Biochemist: Which surface of the target does the binder cover? We have a thioredoxin from Clostridium sp. and a 119-residue nanobody, each numbered sequentially along its chain.

Target: MIKVVNSNEFKSEIEKDIVLVDFFAEWCGPCKILSSVLDELQGEFEDKVNIIKVNVDNSMDIAQQYNISNIPSLVILKKGKEVQRLIGFSPKQVIKENIDKHL

Starting nanobody: QVQLAETGGGLVQPGGARTLSCAASESISRFVLLGWYRQAPGKPRELVAEIWSNGRTNYGDSLKGRFTISRDNAANTVNLQMNNLAPEDTALYYCNAVELVNGIVNDYWGQGTQVTVSS

This is the structural model for those sequences.
Amino acid sequence: MIKVVNSNEFKSEIEKDIVLVDFFAEWCGPCKILSSVLDELQGEFEDKVNIIKVNVDNSMDIAQQYNISNIPSLVILKKGKEVQRLIGFSPKQVIKENIDKHL
Amino acid sequence: QVQLAETGGGLVQPGGARTLSCAASESISRFVLLGWYRQAPGKPRELVAEIWSNGRTNYGDSLKGRFTISRDNAANTVNLQMNNLAPEDTALYYCNAVELVNGIVNDYWGQGTQVTVSS
Repeated sequence: MIKVVNSNEFKSEIEKDIVLVDFFAEWCGPCKILSSVLDELQGEFEDKVNIIKVNVDNSMDIAQQYNISNIPSLVILKKGKEVQRLIGFSPKQVIKENIDKHL
Repeated sequence: QVQLAETGGGLVQPGGARTLSCAASESISRFVLLGWYRQAPGKPRELVAEIWSNGRTNYGDSLKGRFTISRDNAANTVNLQMNNLAPEDTALYYCNAVELVNGIVNDYWGQGTQVTVSS
């Protein structure tokens, strides 16, 4: 199960090498479809990619820090720095290809 | 273009019950996810209930088992049974439908129906 993090947990989790951050809200239907896609990807990436979720309604500070104006949004961090983002729903293969560029 | 129309809102007494209905202009069997959401003034929109195409349901944490979502394929509706209503349930209630076609996700919202719980 992919971890939903608060602000303190977020700081700890982004210290890992490759982090995929899923910005979502409980009311967002497309976010729920994306969550299923990320569950599949987590199994395929194993320990190579740290996948976490941020609820934008509960962690507005994180959402604001990354200028999240649309959900779902995926942000790829490498060594704590944003290297790419995908805005809106993305299919599994698109997400995988964009993460693979940074491995 | 899919249209969703909510009905069943209105004024209700505390402790009362009400059924909301959402009619779709397309067959509801095409949607992978159907749901009811609500928004009270000054608060974020929140999940009330959802039902997946495989029949799985989830409910918002604050509802304490008072609400039940169901779908009626023959009537082409998704329904929300609300029991033991309280003033904190006062909100604009929205229907949402999500489809996944060839890797493309589309979602559709109704305009909402107001439920007001009075004293």

Structural biologist: It covers helical residues G29, P30, K32 and I33, plus loop residues W27 and F89. All structures and binding effects here are computed, not measured.

The nanobody's framework residues Y37 and R45 lie against target W27. Target K32 meets L33 of CDR1 and W52 of CDR2, with a hydrogen bond from Y37 and a salt bridge from E50. W52 also reaches target I33. In CDR3, V98 rests on target G29, V105 on P30 and F89, and D107 on P30.

Biochemist: Is the mutant with N to D at position 54 predicted to bind less well than the starting design?

Structural biologist: No, about as well. Neither side chain makes a lasting target contact from this CDR2 position, so the added charge probably has nothing to act on. The starting sequence remains the working design.

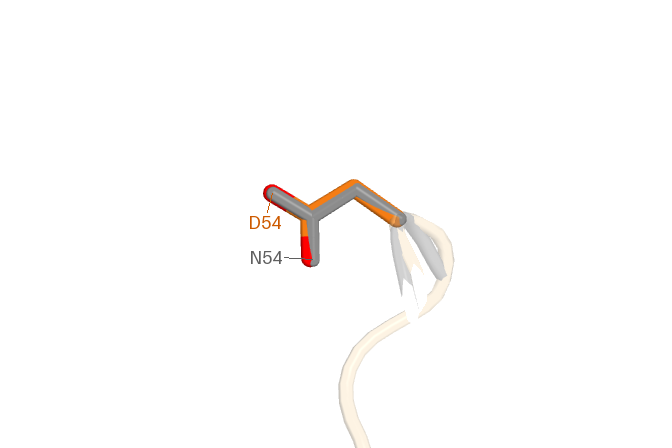
N to D at position 54, with no target residue near enough to draw; close-ups show the old side chain gray, the new one orange and target residues blue. Here and below, any dashes link polar atoms that lie close in one sampled model; some don't hold up in repeat predictions, and the text doesn't count them.

Biochemist: Is G to V at position 103, with V to M at position 105, predicted to be better, worse or the same?

Structural biologist: Far worse. In CDR3, G103 grazes target F89 and P91, while V105 sits against P30 and F89. The mutant has no reliable docked structure. Longer methionine may fit poorly where compact valine sits, but the two substitutions can't be judged separately.

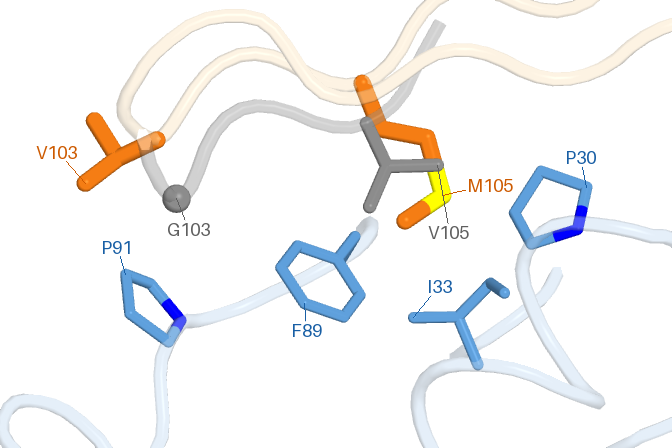
G to V at position 103 and V to M at position 105, with target P30, I33, F89 and P91.

Biochemist: Tell me if D to L at position 107 compromises predicted binding.

Structural biologist: Yes, severely. D107 lies against target P30, and with leucine the nanobody can't be placed with confidence. A hydrophobic group might seem a natural partner for proline, but aspartate's polarity or shape apparently matters here.

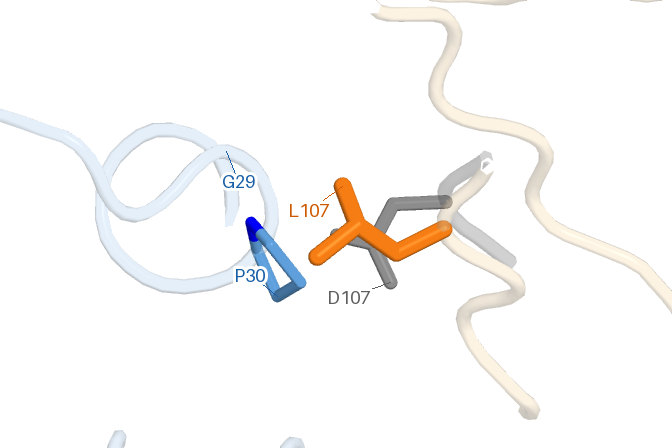
D to L at position 107, with target G29 and P30.

Biochemist: What's D to G at position 107 likely to do to binding?

Structural biologist: Likely diminish it greatly. Glycine removes the side chain that meets target P30, and no dependable complex emerges. Since leucine fails too, aspartate seems to supply more than filler, perhaps by steadying CDR3.

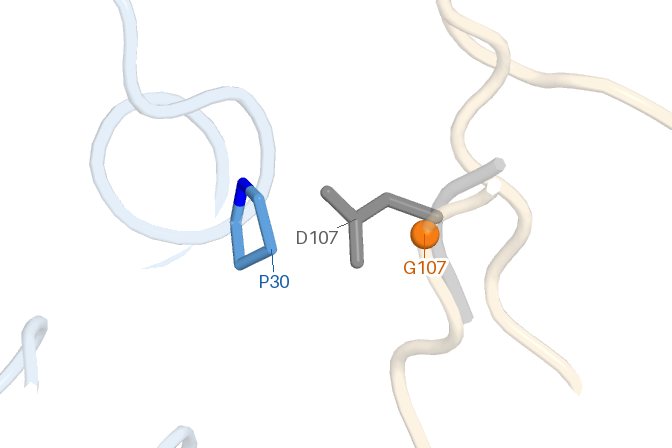
D to G at position 107, with target P30.

Biochemist: Does L to H at position 33, with G to S at position 103, make a weaker or stronger partner?

Structural biologist: Much weaker, the prediction suggests. Nanobody L33 lies along target K32, and G103 brushes F89 and P91; the mutant's placement is uncertain. Polar histidine may suit lysine's hydrocarbon stem less well than leucine does, though the serine could also be responsible.

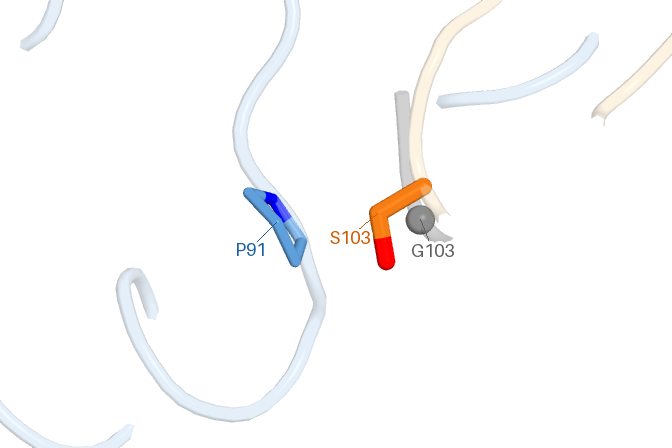
G to S at position 103, with target P91.

Biochemist: Is V to G at position 98 an upgrade over the working design?

Structural biologist: No, it's a large predicted downgrade. V98 covers target G29, and without it there is no convincing binding mode. The target's glycine has no side chain to offer, so close packing there probably depends on the nanobody providing one.

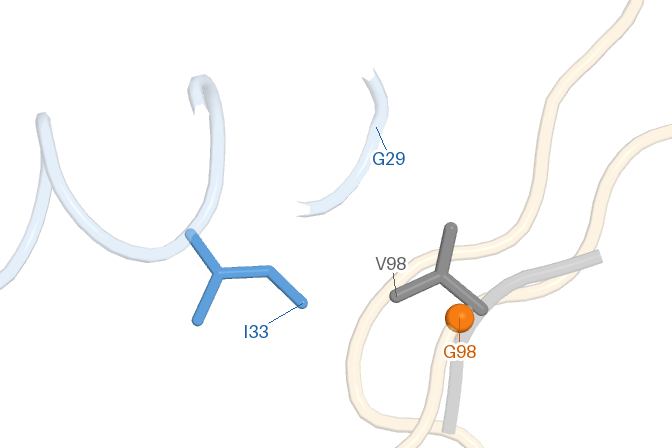
V to G at position 98, with target G29 and I33.

Biochemist: Should we expect G to M at position 103, with V to Y at position 105, to bind less well?

Structural biologist: Yes, far less well. G103's light touch on target F89 and P91 and V105's packing on P30 and F89 give way to an unresolved interface. Both pairs that enlarge position 105 fare badly, which suggests crowding, but both also alter position 103.

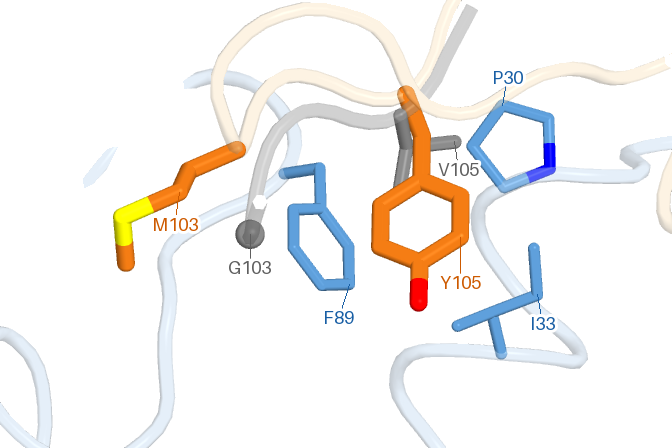
G to M at position 103 and V to Y at position 105, with target P30, I33 and F89.

Biochemist: How does V to Y at position 98 compare in the predictions: better, worse or the same?

Structural biologist: Much worse. Valine fits against target G29, whereas the tyrosine mutant can't be docked reliably. Taken with the glycine result, this suggests a space that needs filling but is too tight for an aromatic ring.

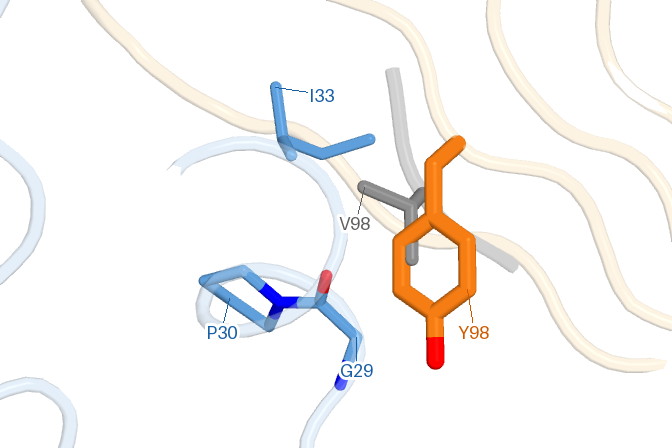
V to Y at position 98, with target G29, P30 and I33.

Biochemist: Tell me whether L to Y at position 100 compromises binding.

Structural biologist: It doesn't; it's predicted to strengthen it. L100, in CDR3, has no consistent target contact, but Y100 settles against target I33 and F89. The longer, flat side chain plausibly reaches a hydrophobic patch that leucine misses. Y100 joins the working design.

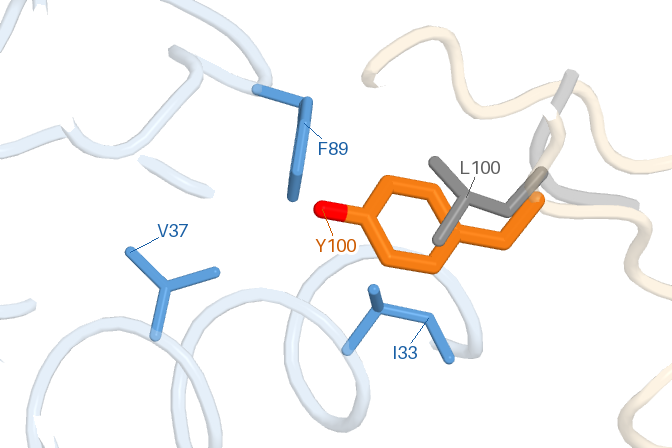
L to Y at position 100, with target I33, V37 and F89.

Biochemist: What is N to Y at position 96 likely to do?

Structural biologist: Likely reduce binding sharply. N96, at the base of CDR3, makes no stable target contact, yet with tyrosine the complex becomes uncertain. No direct contact of the asparagine explains that; the ring may be crowding neighbouring interface residues.

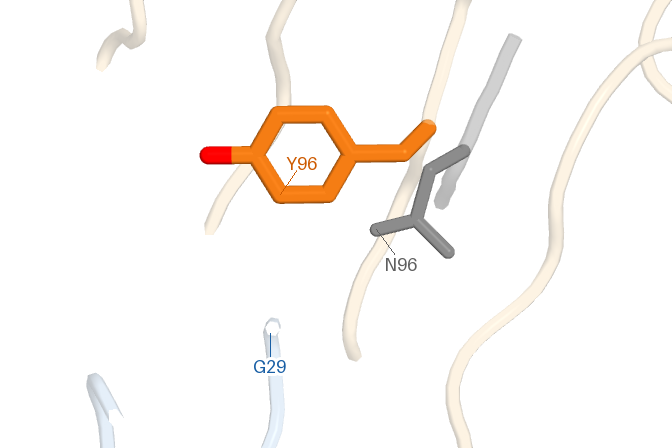
N to Y at position 96, with target G29.

Biochemist: With Y100 in place, does N to D at position 54 give a weaker or stronger partner?

Structural biologist: Apparently neither, in the prediction. Both residues again stay clear of the target, so this position seems indifferent to amide or acid. We keep N54.

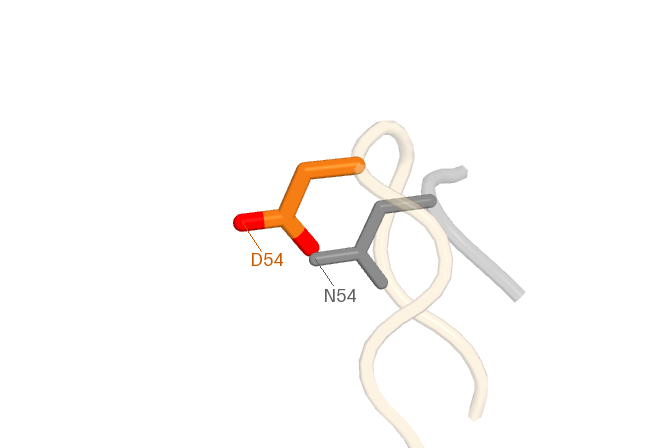
N to D at position 54, with no target residue close enough to show.

Biochemist: Is N to H at position 96 a predicted upgrade?

Structural biologist: No, it's a downgrade. Unlike asparagine, histidine just touches target W27 and G29, but established contacts suffer: R45 leaves W27, and D107 leaves P30. Nanobody Y37 trades its hydrogen bond to K32 for one to the target's E26 backbone. I infer that a ring here pushes the interface out of register, with histidine less disruptive than the larger tyrosine.

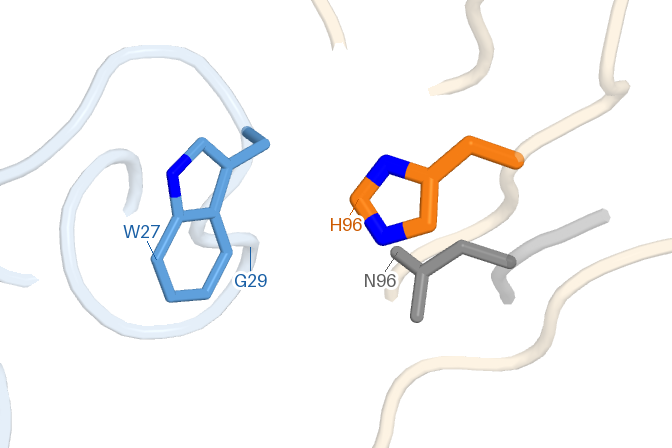
N to H at position 96, with target W27 and G29.

Biochemist: Does V to Y at position 105, on its own, bind less well than the working design?

Structural biologist: Yes, much less well by prediction. V105 now nestles among target P30, I33 and F89, and the mutant has no trustworthy placement. Tyrosine alone is enough to do the damage, at least alongside Y100. The site probably suits a short, branched hydrophobic group, which also fits the methionine pair's result.

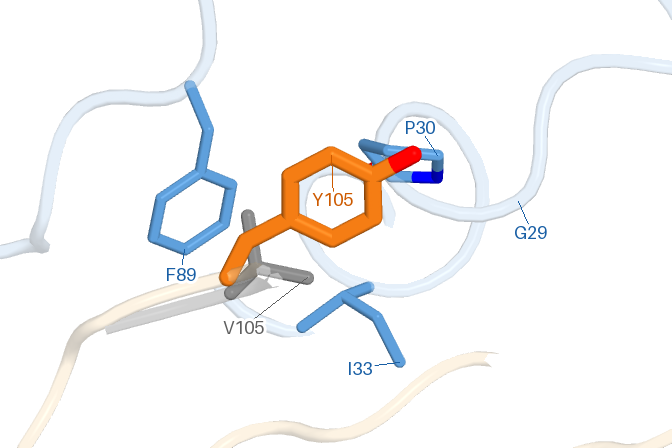
V to Y at position 105, laid onto the earlier design's pose, with target G29, P30, I33 and F89.

Biochemist: Is G to S at position 103, with D to Y at position 107, expected to be better, worse or the same?

Structural biologist: Far worse. G103 skims target F89 and P91 and D107 contacts P30, but the mutant yields no credible complex. Losing aspartate is the likelier cause, given the leucine and glycine results, although serine's effect is not isolated.

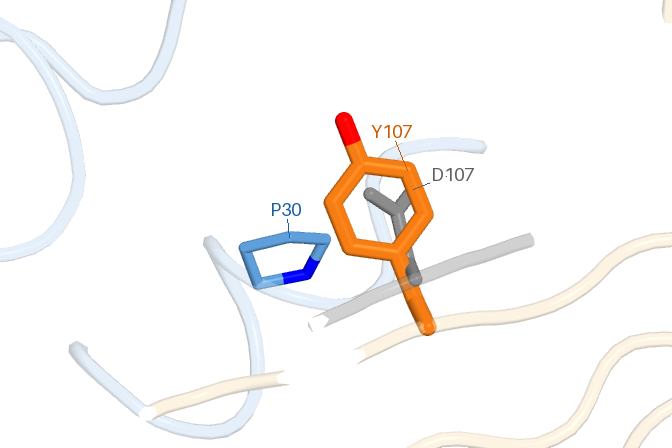
D to Y at position 107, with target P30.

Biochemist: Tell me if G to P at position 103 compromises binding.

Structural biologist: No, predicted binding is intact and about the same. Proline turns glycine's glancing contact with target F89 and P91 into proper packing on P91. The loop apparently doesn't require glycine, but an added contact doesn't guarantee a gain. The working design stays as it is.

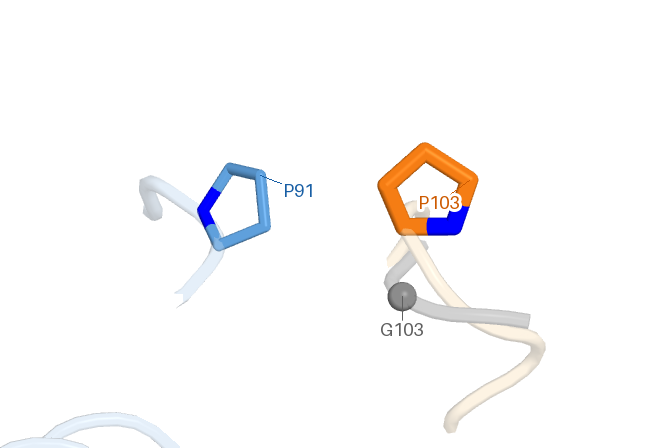
G to P at position 103, with target P91.

Biochemist: What's G to D at position 103 likely to do to binding?

Structural biologist: Likely enhance it. Where glycine only brushes the target, aspartate rests against P91. Proline does that too, and no salt bridge appears, so the contacts don't explain the difference. A polar group may simply suit this edge of the interface. D103 is carried forward with Y100.

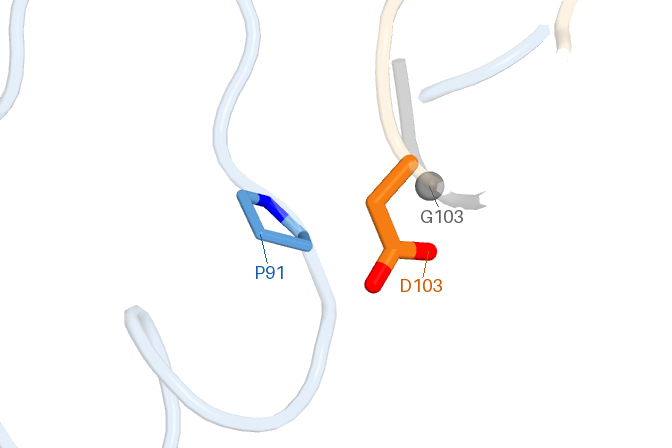
G to D at position 103, with target P91.

Biochemist: Does N to G at position 96, with V to E at position 101, make a weaker or stronger partner?

Structural biologist: Stronger, it appears from the prediction, and both are kept. Neither CDR3 position holds a target contact before or after, and nanobody Y37 even loses its hydrogen bond to target K32, so the contacts don't account for the gain. Glycine might free space where rings are disruptive, or glutamate might suit an exposed position. Neither can take the credit alone.

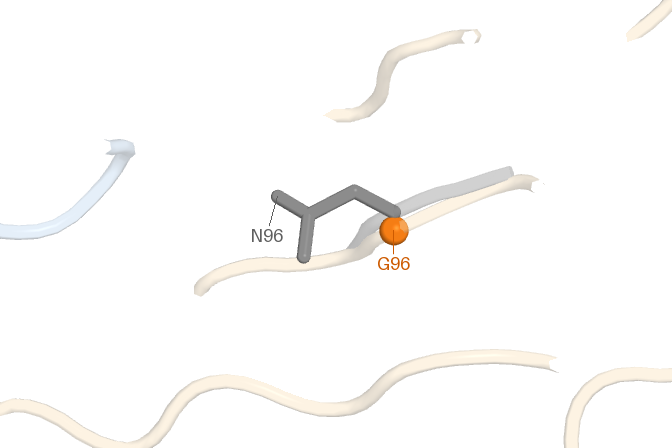
N to G at position 96, with no target residue near enough to draw.

Biochemist: Which design comes out best overall?

Structural biologist: That last mutant, carrying G96, Y100, E101 and D103. It is predicted to bind far better than the start, with a confidently modelled interface in which framework L47 also lies against target E26.

Its sequence: QVQLAETGGGLVQPGGARTLSCAASESISRFVLLGWYRQAPGKPRELVAEIWSNGRTNYGDSLKGRFTISRDNAANTVNLQMNNLAPEDTALYYCGAVEYENDIVNDYWGQGTQVTVSS

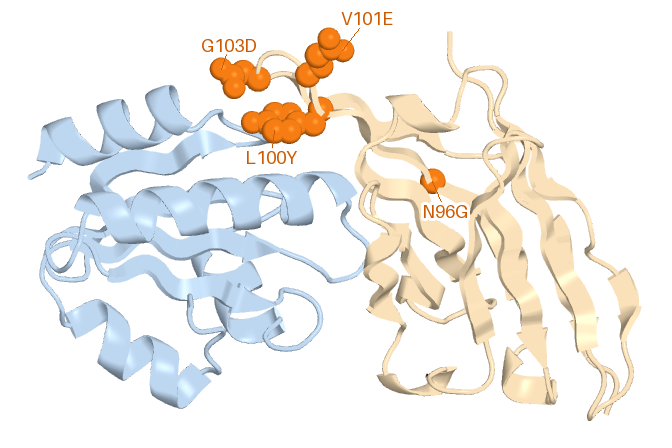
The final complex, with the target pale blue, the nanobody pale orange and side chains that differ from the start as orange spheres.

Biochemist: So what does this target want from a binder?

Structural biologist: The predictions favor a close fit around target G29, P30, I33 and F89. That means compact hydrophobic valines at nanobody positions 98 and 105, aspartate at 107 against P30, and tyrosine at 100 to reach I33 and F89. At 103, beside target P91, aspartate does better than glycine or proline.

Around that core, the design retains Y37 and R45 on target W27, and L33, W52 and the E50 salt bridge at K32. None of these is changed on its own, so their importance is inferred from the modelled contacts. G96 and E101 are favored as a pair, while position 54 accepts asparagine or aspartate.

The predictions argue against rings at 96, tyrosine at 98 or 105, glycine at 98, and giving up aspartate at 107. Aromatic bulk appears useful where it reaches uncovered hydrophobic surface, and costly where the fit is already close.